# Walking a nanobody across a Drosophila Kunitz domain

The starting design is a 118-residue nanobody with no well-defined placement on its target, a BPTI/Kunitz inhibitor domain-containing protein from Drosophila. Nothing here is measured: structures and binding outcomes alike are computational predictions.

Target sequence: MKFLLTLVCLALYVAHSQAQNVCVGRPVFQVCTGGRDEGNNNIFTCRFTAMNEMWWYESGARRCNRMSYRGCGGNNNRYCSQADCQQKCRR

Starting nanobody: QVQLQESGGGLVQAGGSLRLSCAASGTISSFDKIGWYRQAPGKERELVAGITSDGSTAYADSVKSRFTISRDNAKNTVYLQMNSLKPEDTAVYYCAARLKSNLRILYWGQGTQVTVSS

Folding the sequences together gives this model.
Amino acid sequence: MKFLLTLVCLALYVAHSQAQNVCVGRPVFQVCTGGRDEGNNNIFTCRFTAMNEMWWYESGARRCNRMSYRGCGGNNNRYCSQADCQQKCRR
Amino acid sequence: QVQLQESGGGLVQAGGSLRLSCAASGTISSFDKIGWYRQAPGKERELVAGITSDGSTAYADSVKSRFTISRDNAKNTVYLQMNSLKPEDTAVYYCAARLKSNLRILYWGQGTQVTVSS
């Protein structure tokens, strides 16, 4: 009984935490290399994956920078927030 | 806070149909864009279909002509009618919306599993 309740609470906590870090345009696999890539808006569906604010890691400067993501394409150096970029790629 | 709840998923045989529903806790007219997205194991989450506040729609090429997105403002609900389902459509389907008041945040539902057996 107590063990099962604990597992349910952990599952709910994990689901909630992941929802807070999800945005459209987030790559499943992310890297700290490759530079700035804003992607493209070549087809109409890109409008549904575009983000006014995303972040990328500048390895030469060892800092995270803001960019607008155009919705399609791009590399895997792309993060939903400055905090996430800094946590994953901090110098 | 905005909450989105998907329903209508399940197991269906190839060639079958399902209708997914996305119920919103707020007024649906306050959203800029609402979309259905899906994610199969090991793949990136991809757009399936989207609808804008002015009623314009967009579809991924892989579902064009088989899926239809629509909305019912009175019920605060967006639908995805999925016809001629294929095993390749098997995924967790998510509803997501962006508020007009904050375009930086995309609100996600919890997802609903759709499994298409051959």

Numbering runs sequentially along each chain, not by an antibody scheme. Target residues are identified as such, and all others belong to the binder. Each variant is built on and compared with the baseline, the best design so far.

## The binding loops

The first variant combines T52→Y in CDR2 with R98→V in CDR3, neither of which has reliable contacts to begin with. Under these swaps, predicted affinity goes down. The binder remains unplaced, so contacts offer no explanation.

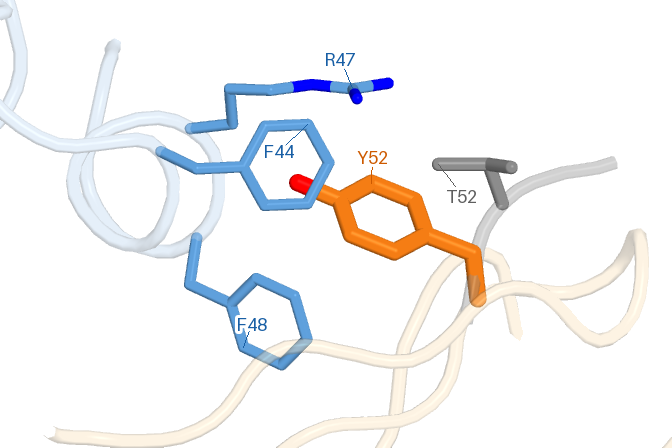
T52→Y, with the old side chain in gray, the new one in orange, and target F44, R47 and F48 in blue. Here and below, any dashes link polar atoms that lie close in one sampled model; the discussion ignores those that don't recur across predictions.

Next, G50→P stiffens CDR2 while R98→E reverses a charge, again with no known contacts. Checked in silico, this looks like a downgrade. No trustworthy pose emerges to show why.

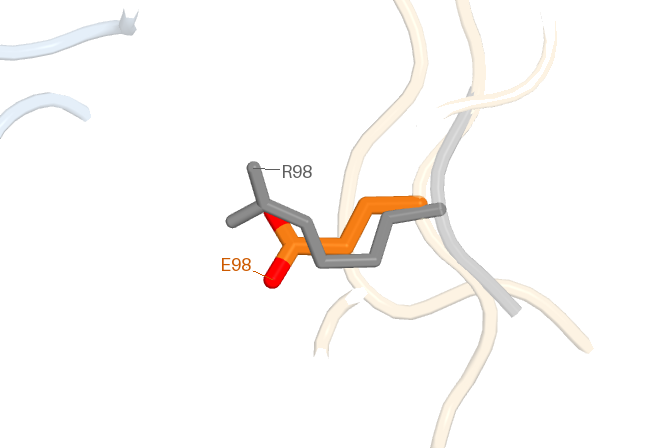
R98→E, with the old binder laid onto the new pose and no target residue near enough to draw.

I51→Y and A58→V add bulk at two CDR2 positions without established partners. For this variant, computed affinity falls. Its placement is also unresolved, and the baseline stays.

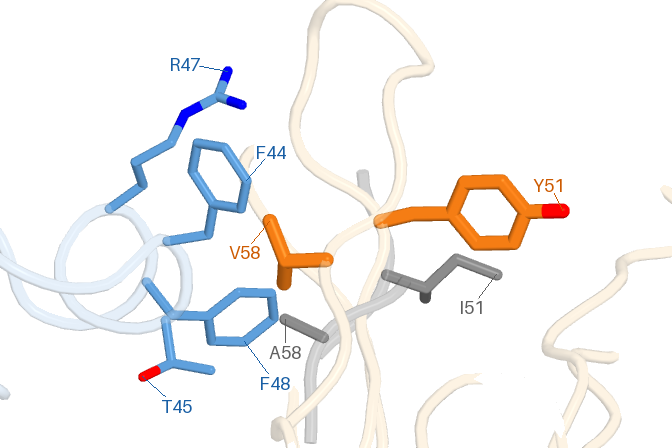
A58→V and I51→Y beside target F44, T45, R47 and F48.

D32→M, T57→R and L106→R change one residue in each CDR of the still unplaced binder. The model suggests they may render it far more potent at binding, and this becomes the baseline. A pose now appears: R106 hydrogen-bonds to the backbone of target F48 and A50, R57 grazes target F44, and M32 finds no steady partner. Arginine can donate hydrogen bonds to exposed carbonyls at a helix end, which leucine's side chain cannot. R106 is thus the likeliest contributor, though the swaps arrive together.

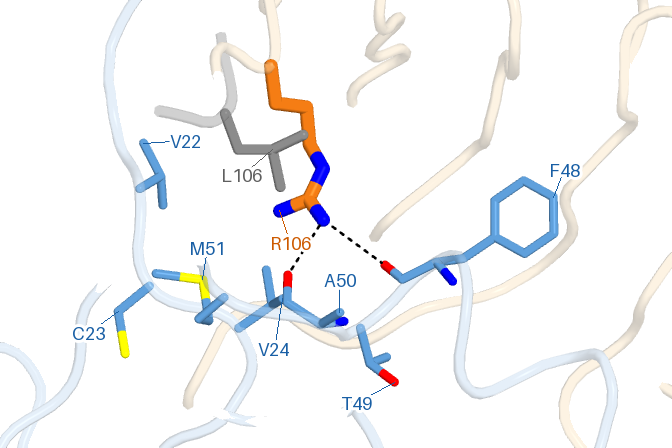
L106→R among target residues including V24, F48 and A50.

## Around the target's helix and neighboring loop

I51→Y, S56→A and L103→F alter residues that, respectively, brush target F48, rest against target F44 and skim target N52. With these in place, predicted binding falls sharply. The pose becomes uncertain. The added rings may crowd the interface, but no swap can be singled out.

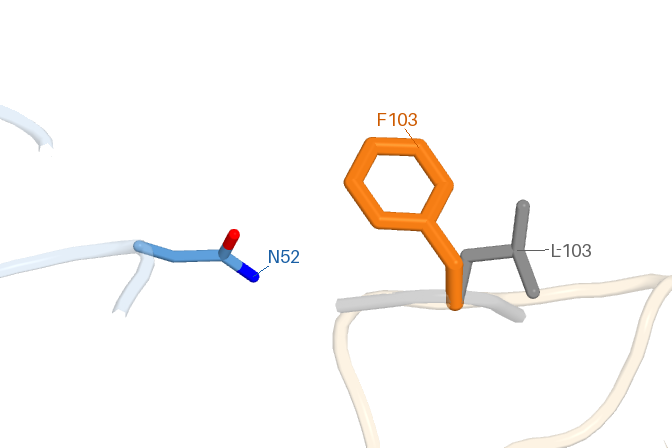
L103→F near target N52, with the variant laid onto the earlier pose.

Y59→Q changes a residue lightly touching target T45. R104→H replaces one that makes a backbone hydrogen bond with target N52 and lies near the like-charged target R66. Under this pair, modelled affinity goes down. Q59 keeps the light touch, while H104 bonds to and leans on target N52, so the contacts do not explain the drop.

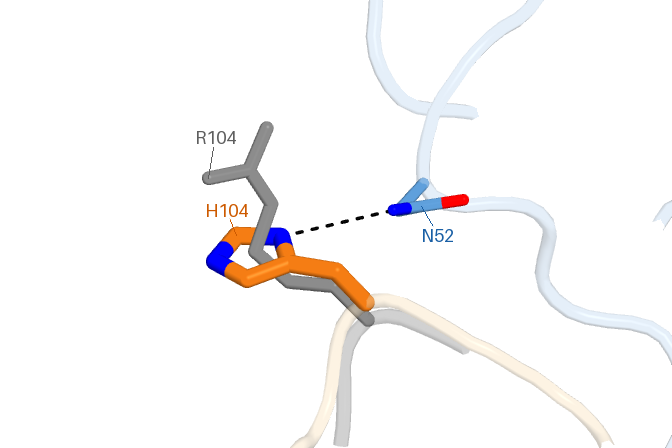
R104→H beside target N52, with the old binder laid onto the new pose.

T52→S trims a residue lying against target F44 and F48, and R106→K replaces the arginine bonded to the target backbone. Computationally, this looks like a major downgrade. No dependable pose remains. Lysine keeps the charge but lacks arginine's broad, forked hydrogen-bonding group, which may matter here, although T52→S could contribute.

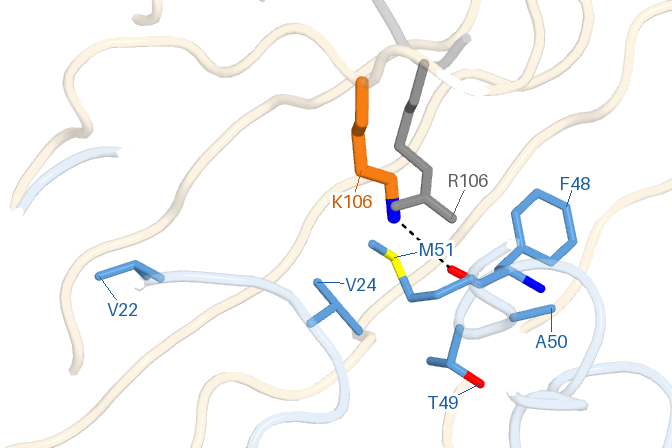
R106→K near target V24, F48 and A50.

R57→K alters the faint contact with target F44, and R106→S shortens that same backbone-bonding arginine. For this variant, expected affinity falls. K57 still grazes target F44, but the binder shifts and S106 meets target C23. R104 gains a salt bridge to target E53, and W108 a hydrogen bond to the backbone of target V22. Meanwhile, E44 loses its salt bridge to target R26, and S56 its packing against target F44. Serine is probably too short to hold the original arrangement.

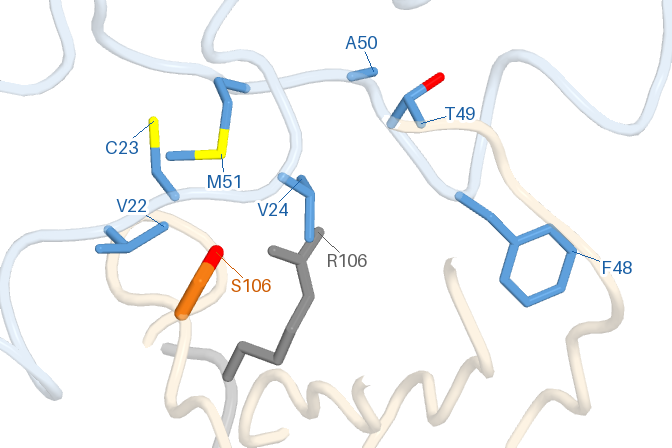
R106→S near target C23, F48 and A50.

S56→Y and R57→Y put rings where one residue presses on target F44 and the other just reaches it. They may render the binder much less potent, by prediction. Its placement is no longer clear, perhaps because this edge lacks room for tyrosines.

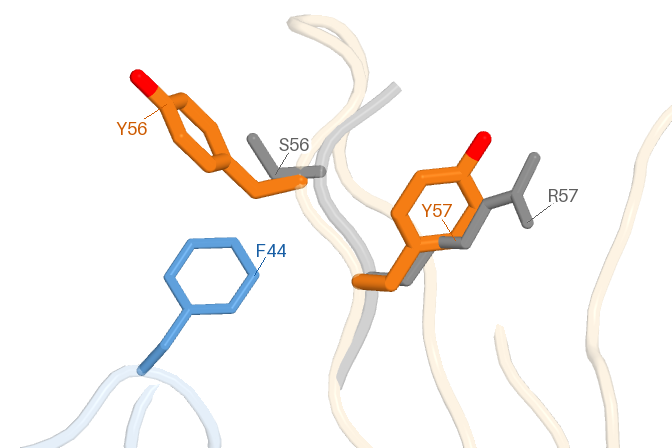
S56→Y and R57→Y near target F44, with the variant laid onto the earlier pose.

A58→V enlarges a residue nestled against target F44, T45 and F48, while R98→M replaces one hydrogen-bonded to the backbone of target A50. With both in place, computed binding falls steeply. The pose is lost. Crowding at 58 and a missing donor at 98 are both plausible causes.

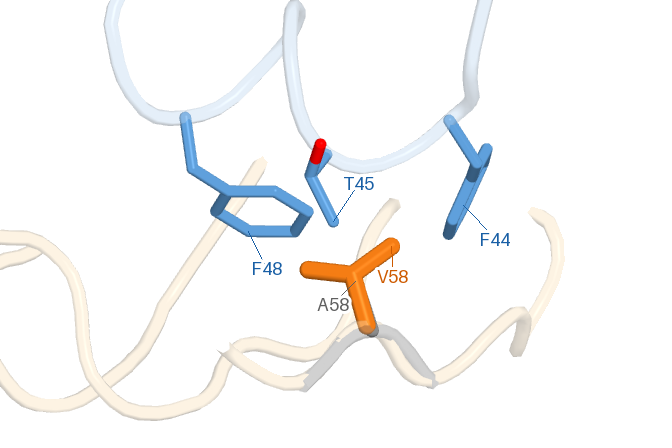
A58→V against target F44, T45 and F48, with the variant laid onto the earlier pose.

S56→Y returns at the contact with target F44, now alongside Y107→M, where there is no lasting contact. Under these swaps, predicted affinity goes far down. The binder again cannot be placed reliably, and the repeat casts suspicion on bulk at 56.

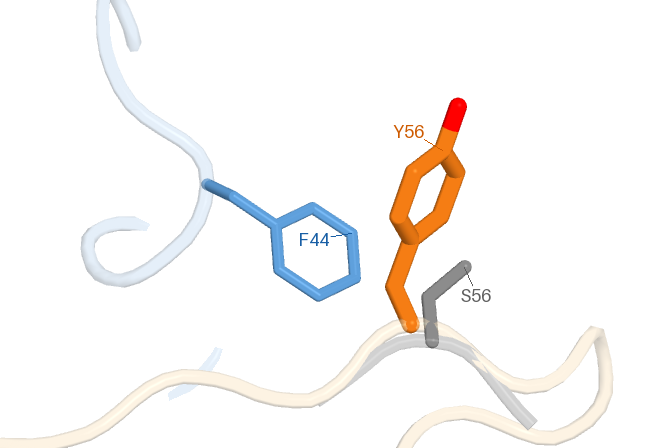
S56→Y near target F44, with the variant laid onto the earlier pose.

## Facing target F44, R47 and F48

K33→R changes a CDR1 residue that bonds to the backbone of target R47 and lies against target F48. R57→T restores threonine at the light contact with target F44. Checked in silico, the pair looks like a wash, and the baseline stays. R33 presses against target R47 and F48 but brings like charges together, and L47 loses its packing with target T45. T57 still grazes target F44, suggesting arginine is not essential there.

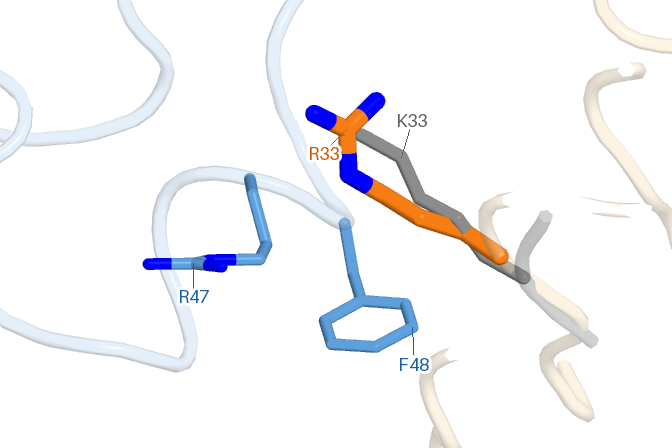
K33→R beside target R47 and F48.

G50→V adds a side chain where glycine skims target F48, and R98→N shortens the residue bonded to target A50. For this variant, modelled affinity falls a long way. No convincing pose survives. Valine may not fit, or asparagine may not reach.

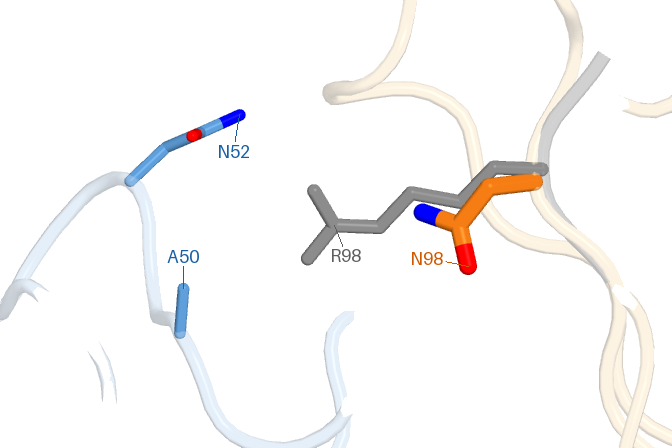
R98→N near target A50 and N52, with the variant laid onto the earlier pose.

G50→M enlarges the same glycine beside target F48, while Y107→F removes a hydroxyl from a residue with no steady partner. The prediction is that they may render the binder far less potent. Placement is again uncertain. Since the swap at 107 is conservative, crowding at 50 seems the likelier cause.

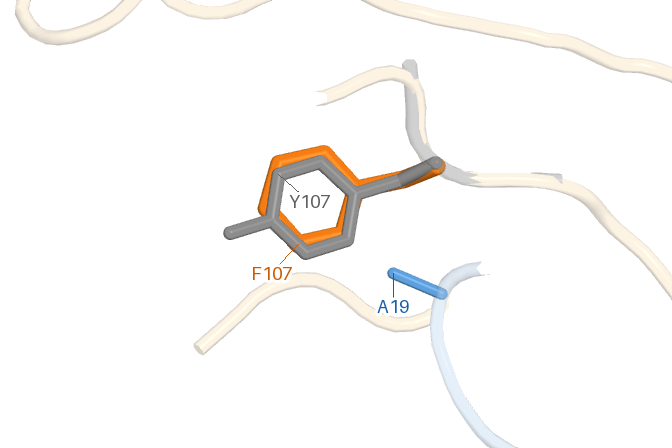
Y107→F near target A19, with the variant laid onto the earlier pose.

K33→D reverses the charge beside target R47 and F48, and S56→G removes a side chain resting on target F44. With these in place, predicted binding rises, and both carry forward. D33 lies against target F48, and G56 only brushes target F44. T52 now meets target R47, whose backbone accepts hydrogen bonds from R98 and R106. R98 gives up its bond to target A50, and L47 its packing with target T45. Less positive charge near the target's arginine may help, though D33 forms no salt bridge here.

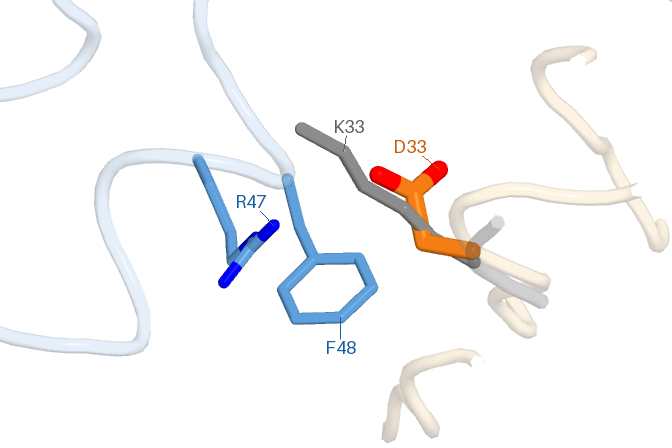
K33→D beside target R47 and F48.

T52→S trims a residue touching target F44 and R47, while A58→G removes the methyl against target F44, T45 and F48. Under these swaps, computed affinity goes up, giving a new baseline. S52 keeps contact with target F44, and G58 skims target F44 and T45. D33 now forms a salt bridge with target R47 and L47 regains target T45, although R98 loses its bond to the target backbone. Smaller side chains plausibly let the helix settle better. This also makes R106→K the stronger suspect in its earlier pairing with T52→S.

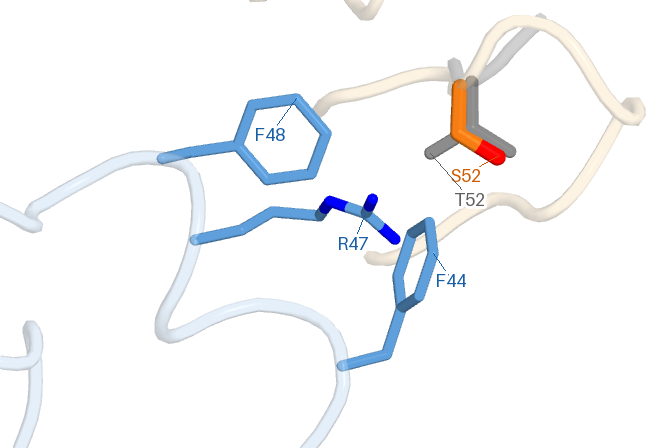
T52→S near target F44, R47 and F48.

F31→Y changes a residue with no steady contact, while R57→T and G58→A change light contacts with target F44 and, for 58, target T45. In silico, this looks like a downgrade. Y31 stays unengaged and T57 still grazes target F44. A58 fits against target F44, T45 and F48, and W108 gains target Q20. However, the D33 salt bridge disappears, as does the packing of Y37 with target F48 and L47 with target T45. The restored methyl may prop the helix away from these partners.

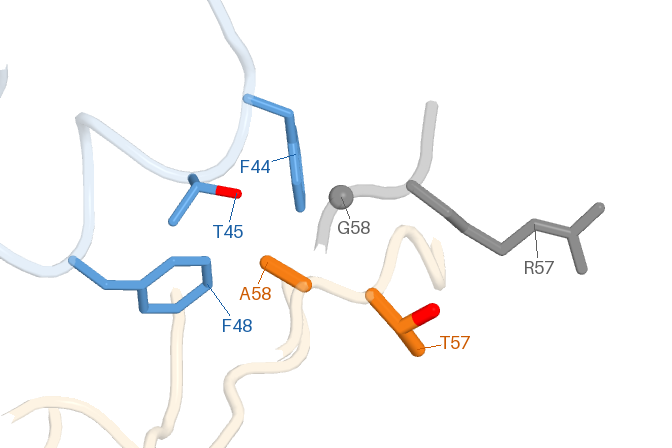
G58→A and R57→T beside target F44, T45 and F48.

## Near target R47 and N52

R98→N removes a positive charge near target R47, and R104→S shortens a residue that bonds to and rests against target N52. For this variant, expected affinity falls sharply. The pose becomes unreliable despite the relief of like charges, so at least one arginine probably provides useful support.

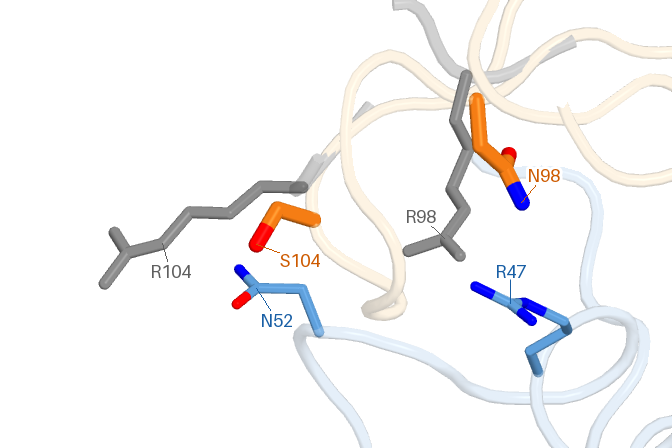
R98→N and R104→S near target R47 and N52, with the variant laid onto the earlier pose.

S52→T adds a methyl at the contact with target F44, paired with R104→S beside target N52. These may render the binder less potent, according to the model. S104 keeps the contacts with target N52 and the pose holds, pointing to R98→N in the previous variant's larger drop. T52 touches target F44, R47 and F48, E44 gains target V28, and R98 bonds to the backbone of target R47. Yet the D33 salt bridge and Y37's packing with target F48 vanish, again suggesting that an extra methyl can displace better interactions.

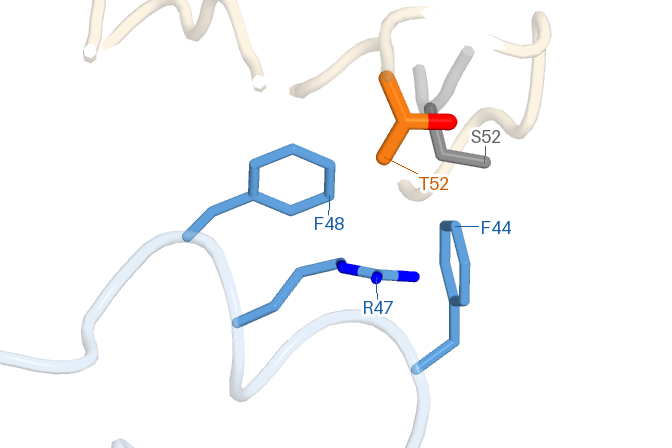
S52→T beside target F44, R47 and F48.

## What this target wants

The best design carries D32→M, K33→D, T52→S, S56→G, T57→R, A58→G and L106→R. It has a confidently modelled interface and is predicted to bind far better than the start.

Final nanobody: QVQLQESGGGLVQAGGSLRLSCAASGTISSFMDIGWYRQAPGKERELVAGISSDGGRGYADSVKSRFTISRDNAKNTVYLQMNSLKPEDTAVYYCAARLKSNLRIRYWGQGTQVTVSS

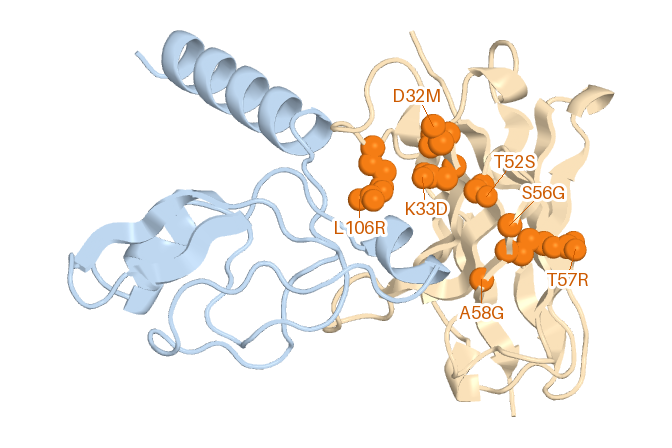
The whole final complex, with the target pale blue, the binder pale orange and side chains that differ from the start as orange spheres.

The predictions favor a binder that makes room for the target's helix around F44 and F48, with serine at 52 and glycine at 50, 56 and 58. They favor aspartate at 33 to pair with target R47, and arginine at 106 to hydrogen-bond to the backbone of target R47 and A50. R104 engages target N52, and R98 seems worth keeping despite the neighboring like charge.

The framework also carries the modelled interface, though it was never varied. Y37 and L47 supply hydrophobic surfaces for target F48, R45 and W108 cover target V22, and E44 forms a salt bridge with target R26.

The predictions argue against adding bulk in CDR2 or replacing R98 or R106. Because the swaps always come in groups, these preferences remain inferences about individual positions.